User: The target is a ketosteroid isomerase-like protein from Bacteroidota: MSTKELVEKYFDAIINGRFEEISMYQSPSYVRWISGEGSWPFGGFQDEQRMAQIFGIIRERFPDGLKITINSIIVEGNKAVVQIRNYAKRIDGRIYDNQIVFLITVENGLITEQKEFLDTIMVNELFCGTLT

The starting nanobody, numbered sequentially, is: QVQLQESGGGLVQAGGSLRLSCAGSGRLSDFLALAWFRQAPGKEREFVSSIRTSDGRAVYRDSVKGRFTIARDNAANAVYLQMNSLKPEDTAVYYCAADEYFGYYSYWGQGTQVTVSS

A model of the two together, with the target as the first chain:
């Protein structure tokens, strides 16, 4: 499976909520990083506690879920850059609409690293700010 | 915290069958997915199969598809891996795992050894 095919299958599973497929594409050494370390509560490398908090926020604030659209995929060697739009209605009517770039690293046919770059002002306000 | 306990491992000749079981101290149906992973000596742990608890949709790594079947039994609070047509390359420690966070397995059993002799 090429790097491009792997990344396409991985994001297709995510977009369609087939979370039971996700670990099939990930290395046991898989790490996730989100931009804005030191700038908002969820910047930096993710651990179980941070992942649980993020999913809890999504469940509480965005009960209709996140709608993800792939805008482009660029692949060179064992790396991919994936641009998405991540859209959601917050329970109070505010709109989350973030343009996100992922830098993906693949080793031995599995994803080993996912770095996520996004508008941290928007995500901090809507995920971590006041819910009226 | 949920504890997972595997059983049913052992020594079997190539072409044989084994059924692995995984019991949980908490209700397994409360997780989003249940899965089996395996680790052979000197290799990284690898995905074997998963089952989505909401509707029972199963996923298999290609090398086991058609030979292995994952199933759950809510009344018994267990998940099973039926392994048929076993090959020496299936020799590994098999781990049960539970997904609470959309593809993130945070609960793991201690593992059960499966040895397939040629």
């Amino acid at each position: 499976m090429s790097t491009k095919e792997l990344v396409e299958k991985y994001f297709d599973a995510i977009i369609n909520g087939r979370f039971e497929e996700i670990s099939m594409y990930q290395s046991p050494s898989y790490v996730r990083w989100i931009s804005g370390e030191g700038s908002w509560p969820f910047g930096g490398f993710q651990d179980e506690q941070r992942m649980a908090q993020i999913f809890g926020i999504i469940r509480e604030r965005f009960p209709d879920g996140l709608k993800i659209t792939i805008n482009s995929i660029i692949v060179e060697g064992n790396k991919a850059v994936v641009q998405i739009r991540n859209y959601a209605k917050r329970i109070d009517g505010r709109i989350y609409d973030n343009q996100i770039v992922f830098l993906i690293t693949v080793e031995n046919g599995l994803i080993t690293e996912q770095k996520e770059f996004l508008d941290t002002i928007m995500v901090n306000e809507l995920f971590c700010g006041t819910l009226t | 915290q949920v504890q997972l306990q595997e059983s049913g491992g052992g020594l079997v000749q190539a072409g044989g069958s084994l059924r692995l079981s995984c019991a949980g101290s908490g209700r397994l149906s409360d997780f989003l997915a249940l899965a089996w992973f395996r680790q052979a000596p000197g290799k990284e742990r690898e995905f074997v199969s998963s089952i989505r608890t909401s509707d029972g949709r199963a996923v298999y790594r290609d090398s086991v598809k058609g030979r292995f079947t994952i199933a759950r039994d809510n009344a018994a609070n267990a998940v099973y891996l039926q392994m048929n047509s076993l090959k020496p390359e299936d020799t590994a420690v098999y781990y049960c795992a539970a997904d609470e966070y959309f593809g993130y397995y945070s609960y793991w059993g201690q593992g059960t050894q499966v040895t397939v002799s040629s």

Model: All structures and binding effects here are predictions from computer-generated interfaces, not measurements.

User: What happens with serine 50 to glycine in CDR2 and tyrosine 104 to arginine in CDR3?

Model: The pair is predicted to destabilize the complex greatly. Gly50 cannot make serine's hydrogen bond to the backbone of target Glu20, and the binder's Arg52 loses its salt bridge to that glutamate. Arg104 keeps tyrosine's contact with target Glu48 and adds Met51. Neither substitution can be blamed separately.

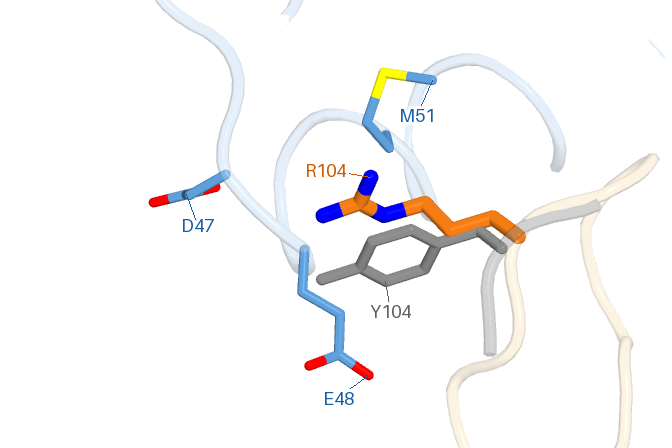
Tyrosine 104 to arginine near target Asp47, Glu48 and Met51, with the old side chain gray, the new orange and target residues blue. Each close-up shows one of several predicted models, with close polar atoms joined by dashes; only those that persist from model to model count as bonds in the text.

User: And glycine 103 to serine in CDR3?

Model: That is expected to reduce affinity sharply. Gly103 makes a backbone hydrogen bond to target Ser23, whereas the variant has no reliable binding arrangement. The loop may need glycine's small size or backbone freedom.

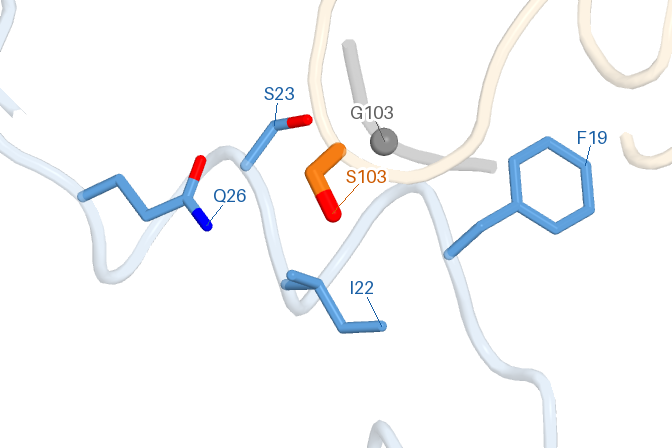
Glycine 103 to serine near target Phe19, Ile22, Ser23 and Gln26.

User: How about arginine 57 to tryptophan in CDR2, with tyrosine 104 to asparagine?

Model: A large destabilization is predicted, and the variant's placement is uncertain. Arg57 forms salt bridges with target Glu20 and Glu21, which neutral tryptophan cannot replace. Tyr104's contact with target Glu48 is also at stake.

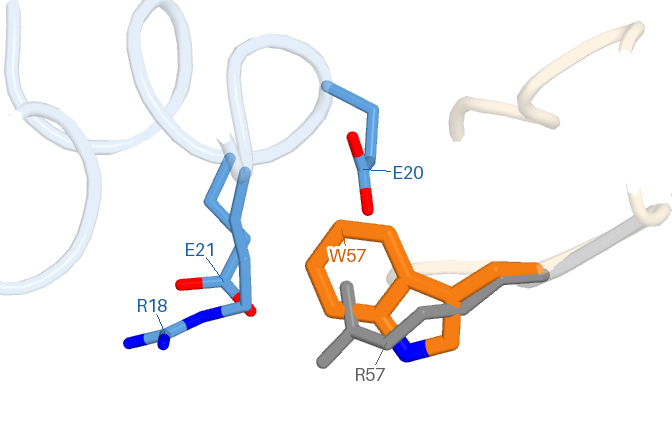
Arginine 57 to tryptophan, overlaid on the parent's pose, near target Arg18, Glu20 and Glu21.

User: What does tyrosine 101 to lysine in CDR3 do?

Model: It is expected to reduce affinity substantially, leaving no dependable model of the complex. Tyr101 rests against Ala52 and Phe55 on a target helix, a nonpolar surface that probably suits a charge poorly.

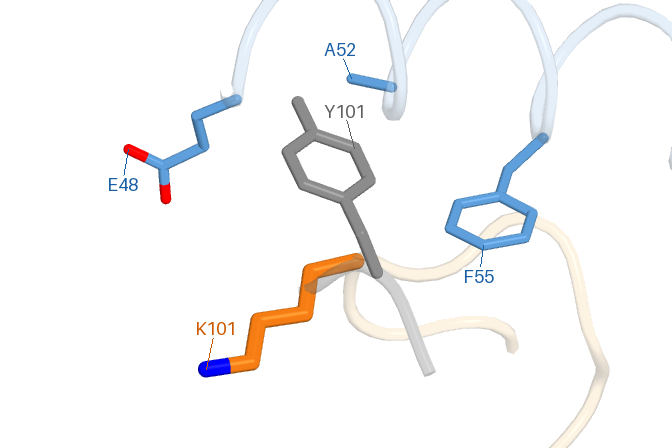
Tyrosine 101 to lysine near target Glu48, Ala52 and Phe55.

User: And tyrosine 104 to asparagine alone?

Model: This is predicted to destabilize the complex strongly. Asn104 trades tyrosine's packing against target Glu48 for a hydrogen bond to its backbone and contact with Phe55. However, the binder's Gly103 and Tyr105 lose target Ser23, and its Ser106 loses Glu48, suggesting that the loop shifts.

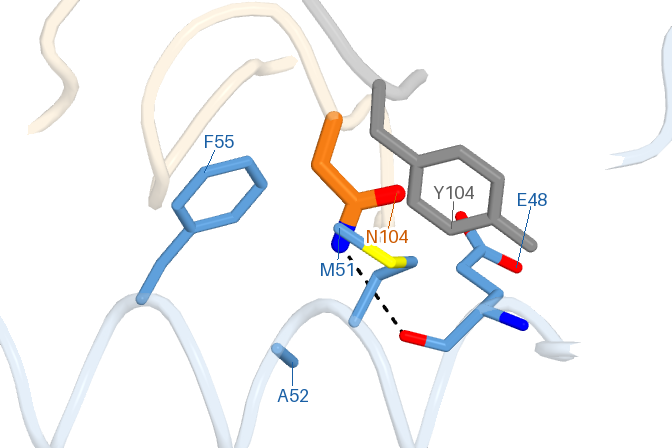
Tyrosine 104 to asparagine near target Glu48, Met51, Ala52 and Phe55.

User: What about tyrosine 101 to isoleucine with tyrosine 105 to histidine, both in CDR3?

Model: Expected affinity is greatly reduced, with no trustworthy pose. The parent's Tyr101 meets target Ala52 and Phe55, and its Tyr105 meets Ser23. Either smaller replacement might fit poorly.

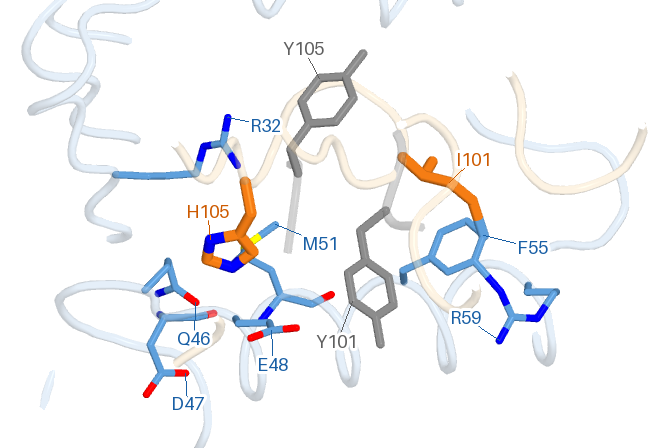
Tyrosine 101 to isoleucine and tyrosine 105 to histidine, with target Arg32, Gln46, Asp47, Glu48, Met51, Phe55 and Arg59.

User: How does leucine 32 to tyrosine in CDR1 fare with arginine 57 to lysine?

Model: Together they are predicted to destabilize the complex severely. Tyr32 keeps leucine's contact with target Phe19 and adds hydrogen bonds to Gly17, Phe19 and Glu20, while Lys57 preserves arginine's salt bridges. Yet the binder's Ala33 and Arg52 lose Phe19, and its Gly103 loses the bond to target Ser23, which may outweigh the gains.

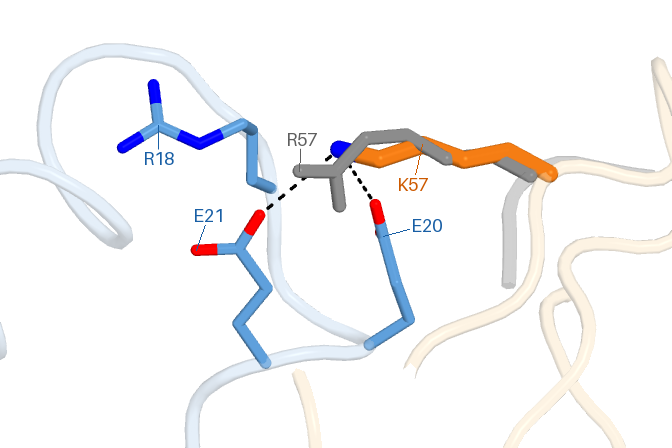
Arginine 57 to lysine near target Arg18, Glu20 and Glu21.

User: And phenylalanine 102 to asparagine with tyrosine 105 to glycine, in CDR3?

Model: A steep reduction in affinity is expected, and the binder cannot be placed reliably. Phe102 touches target Phe19 and Phe55, and Tyr105 touches Ser23. Removing both rings probably sacrifices too much nonpolar contact.

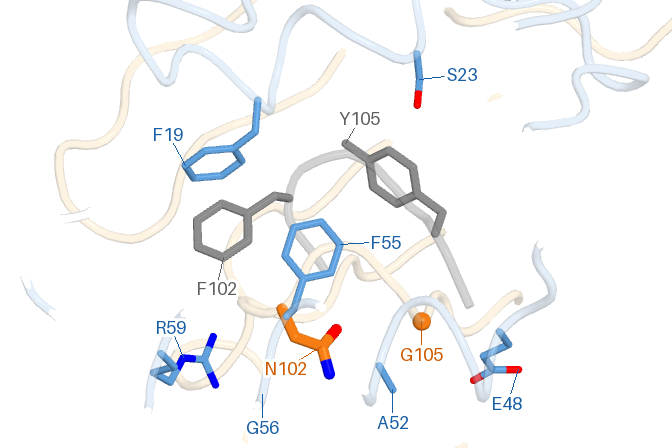
Phenylalanine 102 to asparagine and tyrosine 105 to glycine, overlaid on the parent's pose, near target Phe19, Ser23, Glu48, Ala52 and Phe55.

User: What about valine 59 to glycine in CDR2 with phenylalanine 102 to leucine?

Model: This variant is predicted to stabilize the complex and becomes the parent. Leu102 keeps target Phe55, exchanges Phe19 for Ile14 and Met51, and makes a backbone hydrogen bond to Gln26. Gly59 gives up valine's packing against target Glu21 and Met24. The binder's Gly103 and Tyr105 leave target Ser23, while its Arg52 bonds to the Gly17 backbone. The smaller residues may let the binder reseat, though their contributions cannot be separated.

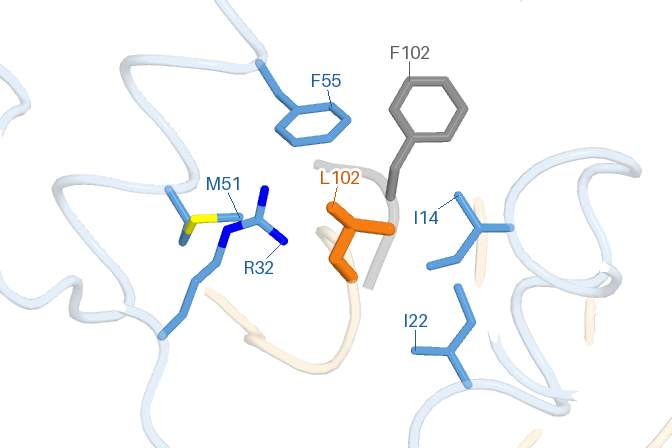
Phenylalanine 102 to leucine, with the old binder overlaid on the new pose, near target Ile14, Ile22, Arg32, Met51 and Phe55.

User: What follows from leucine 32 to glutamate with leucine 102 to phenylalanine?

Model: They are expected to reduce affinity heavily, despite new salt bridges elsewhere. Glu32 still touches target Phe19, but puts a charge against its ring. Phe102 retains target Ile14, Phe55 and Gln26 while losing Met51, and the binder's Tyr104 loses a hydrogen bond to the backbone of target Arg32. Either substitution could be responsible.

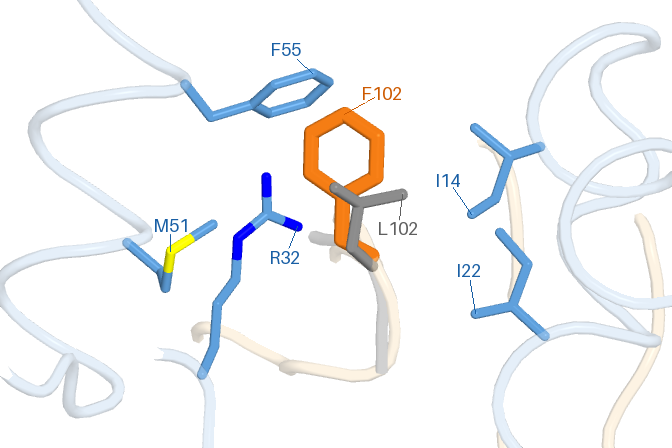
Leucine 102 to phenylalanine near target Ile14, Ile22, Arg32, Met51 and Phe55.

User: And leucine 32 to tyrosine by itself?

Model: The complex is predicted to be greatly destabilized. Tyr32 keeps target Phe19 and adds hydrogen bonds to Gly17 and Glu20, but the binder's Leu102 loses target Met51 and its Glu44 loses Ser29. The bulkier ring may displace the binder.

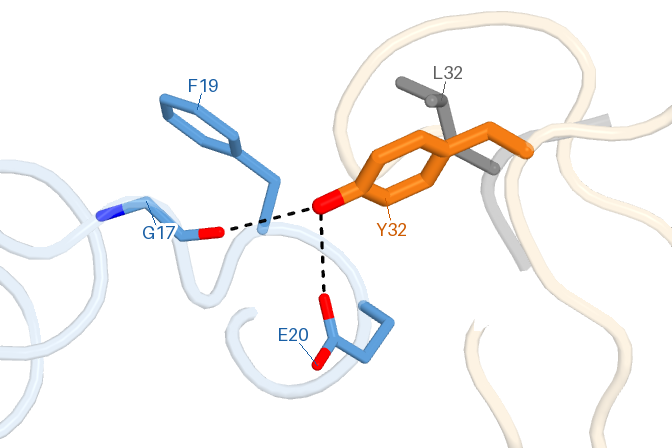
Leucine 32 to tyrosine near target Gly17, Phe19 and Glu20.

User: How about tyrosine 101 to proline with tyrosine 104 to phenylalanine?

Model: These are expected to reduce affinity drastically, and no convincing pose emerges. In this parent, Tyr101 lies along target Met51, Ala52 and Phe55 and hydrogen-bonds to Arg59, while Tyr104 bonds to the target's Arg32 backbone. Both hydroxyls disappear, and proline may distort the loop.

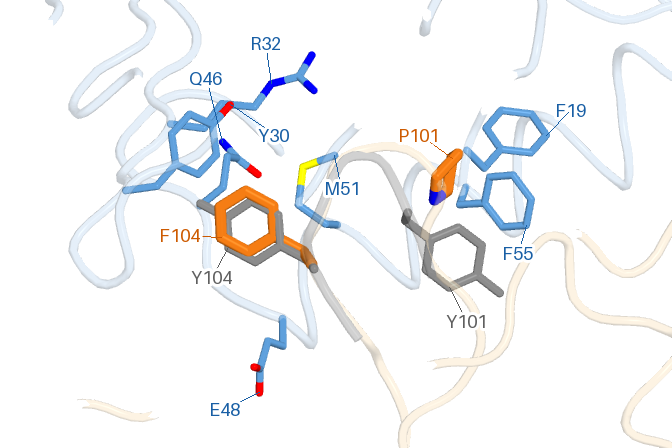
Tyrosine 101 to proline and tyrosine 104 to phenylalanine, with target Phe19, Tyr30, Arg32, Gln46, Glu48, Met51 and Phe55.

User: What does leucine 32 to valine do?

Model: It is predicted to destabilize the complex. Val32 keeps target Phe19 and adds Phe55, but the binder's Tyr101 loses target Ala52, Leu102 loses Met51 and Glu44 loses Ser29. With tyrosine also disfavored, leucine's shape seems to matter.

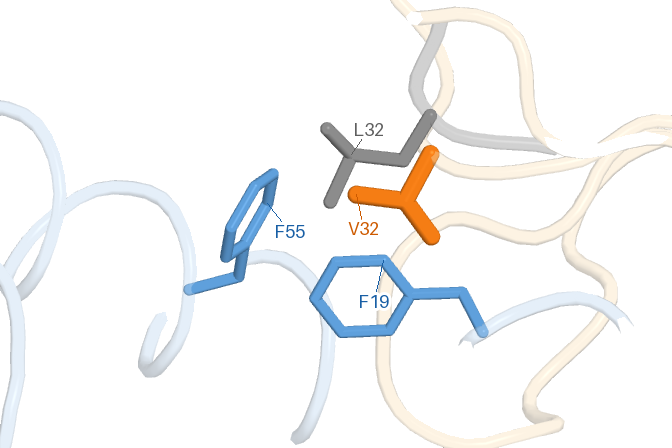
Leucine 32 to valine near target Phe19 and Phe55.

User: And tyrosine 101 to methionine?

Model: This is expected to enhance affinity, and the variant becomes the parent. Met101 retains target Met51, Ala52 and Phe55 but gives up tyrosine's hydrogen bond to Arg59. The binder's Asp99 now forms a salt bridge with Arg59, and its Arg45 with target Glu48. A flexible, uncharged side chain may follow the helix while leaving room for these pairs.

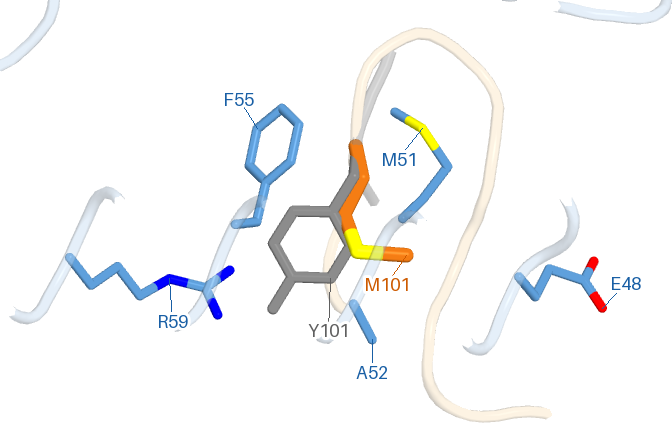
Tyrosine 101 to methionine near target Glu48, Met51, Ala52, Phe55 and Arg59.

User: What about isoleucine 51 to lysine in CDR2 with glutamate 100 to arginine in CDR3?

Model: Major destabilization is predicted, with the binding arrangement unresolved. Ile51 only grazes target Glu20, as Glu100 does Phe19 and Ile22, so these contacts do not explain the result.

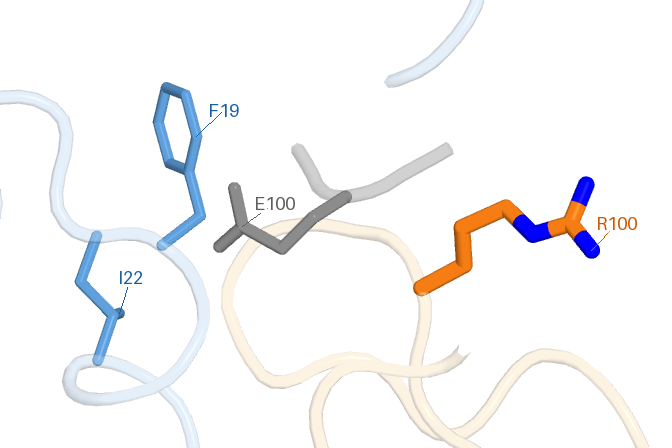
Glutamate 100 to arginine near target Phe19 and Ile22.

User: And glycine 59 to methionine?

Model: That is expected to reduce affinity. Where glycine makes little contact, Met59 presses against target Glu20, Glu21 and Met24, and the binder's framework Glu46 loses target Pro28. Added bulk may hinder close seating.

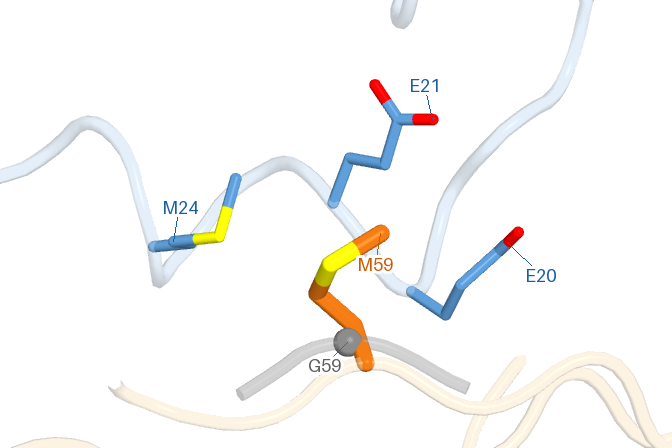
Glycine 59 to methionine near target Glu20, Glu21 and Met24.

User: How does alanine 33 to glutamate in CDR1 fare with leucine 102 to isoleucine?

Model: The pair is predicted to destabilize the complex considerably and yields no reliable pose. Ala33 touches target Phe19, where a charge may be unwelcome. Isoleucine's different branching could also spoil Leu102's fit against target Ile14, Met51 and Phe55.

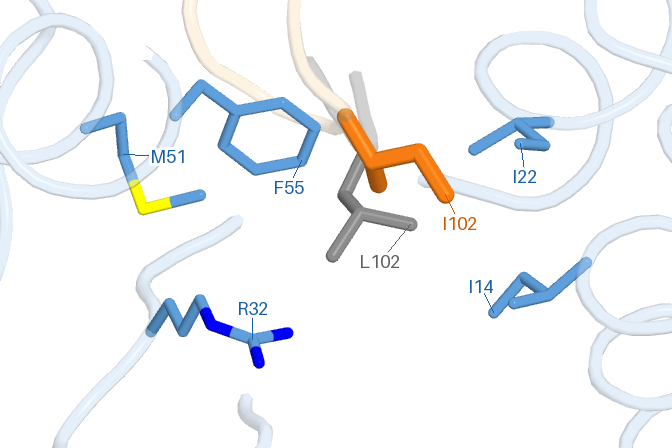
Leucine 102 to isoleucine, overlaid on the parent's pose, near target Ile14, Ile22, Arg32, Met51 and Phe55.

User: Which design is best overall, and what does this target want?

Model: The best combines valine 59 to glycine, tyrosine 101 to methionine and phenylalanine 102 to leucine. It has a confidently modelled interface and is expected to enhance affinity greatly over the start.

Its sequence is: QVQLQESGGGLVQAGGSLRLSCAGSGRLSDFLALAWFRQAPGKEREFVSSIRTSDGRAGYRDSVKGRFTIARDNAANAVYLQMNSLKPEDTAVYYCAADEMLGYYSYWGQGTQVTVSS

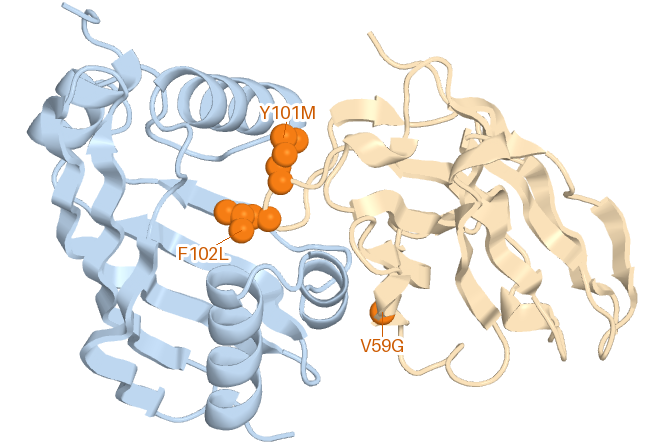
The final complex, with the target pale blue, the binder pale orange and side chains differing from the start as orange spheres.

The predictions favor nonpolar side chains of well-matched shape: the binder's Leu32 and Ala33 against target Phe19, and its Met101 and Leu102 against the patch formed by Ile14, Met51, Ala52 and Phe55. The binder's Tyr104 adds broad packing and a hydrogen bond to the target's Arg32 backbone.

Complementary charges surround these contacts. The binder's Arg52 and Arg57 pair with target Glu20, and Arg57 also with Glu21, while its Ser50 bonds to the Glu20 backbone. Binder Arg45 meets target Glu48, and binder Asp99 meets target Arg59.

The predictions also favor glycine at binder positions 59 and 103, though 103 is varied only in the starting design. They argue against placing charges on the nonpolar patches, resizing Leu32, or adding hydrogen bonds at the expense of neighboring contacts.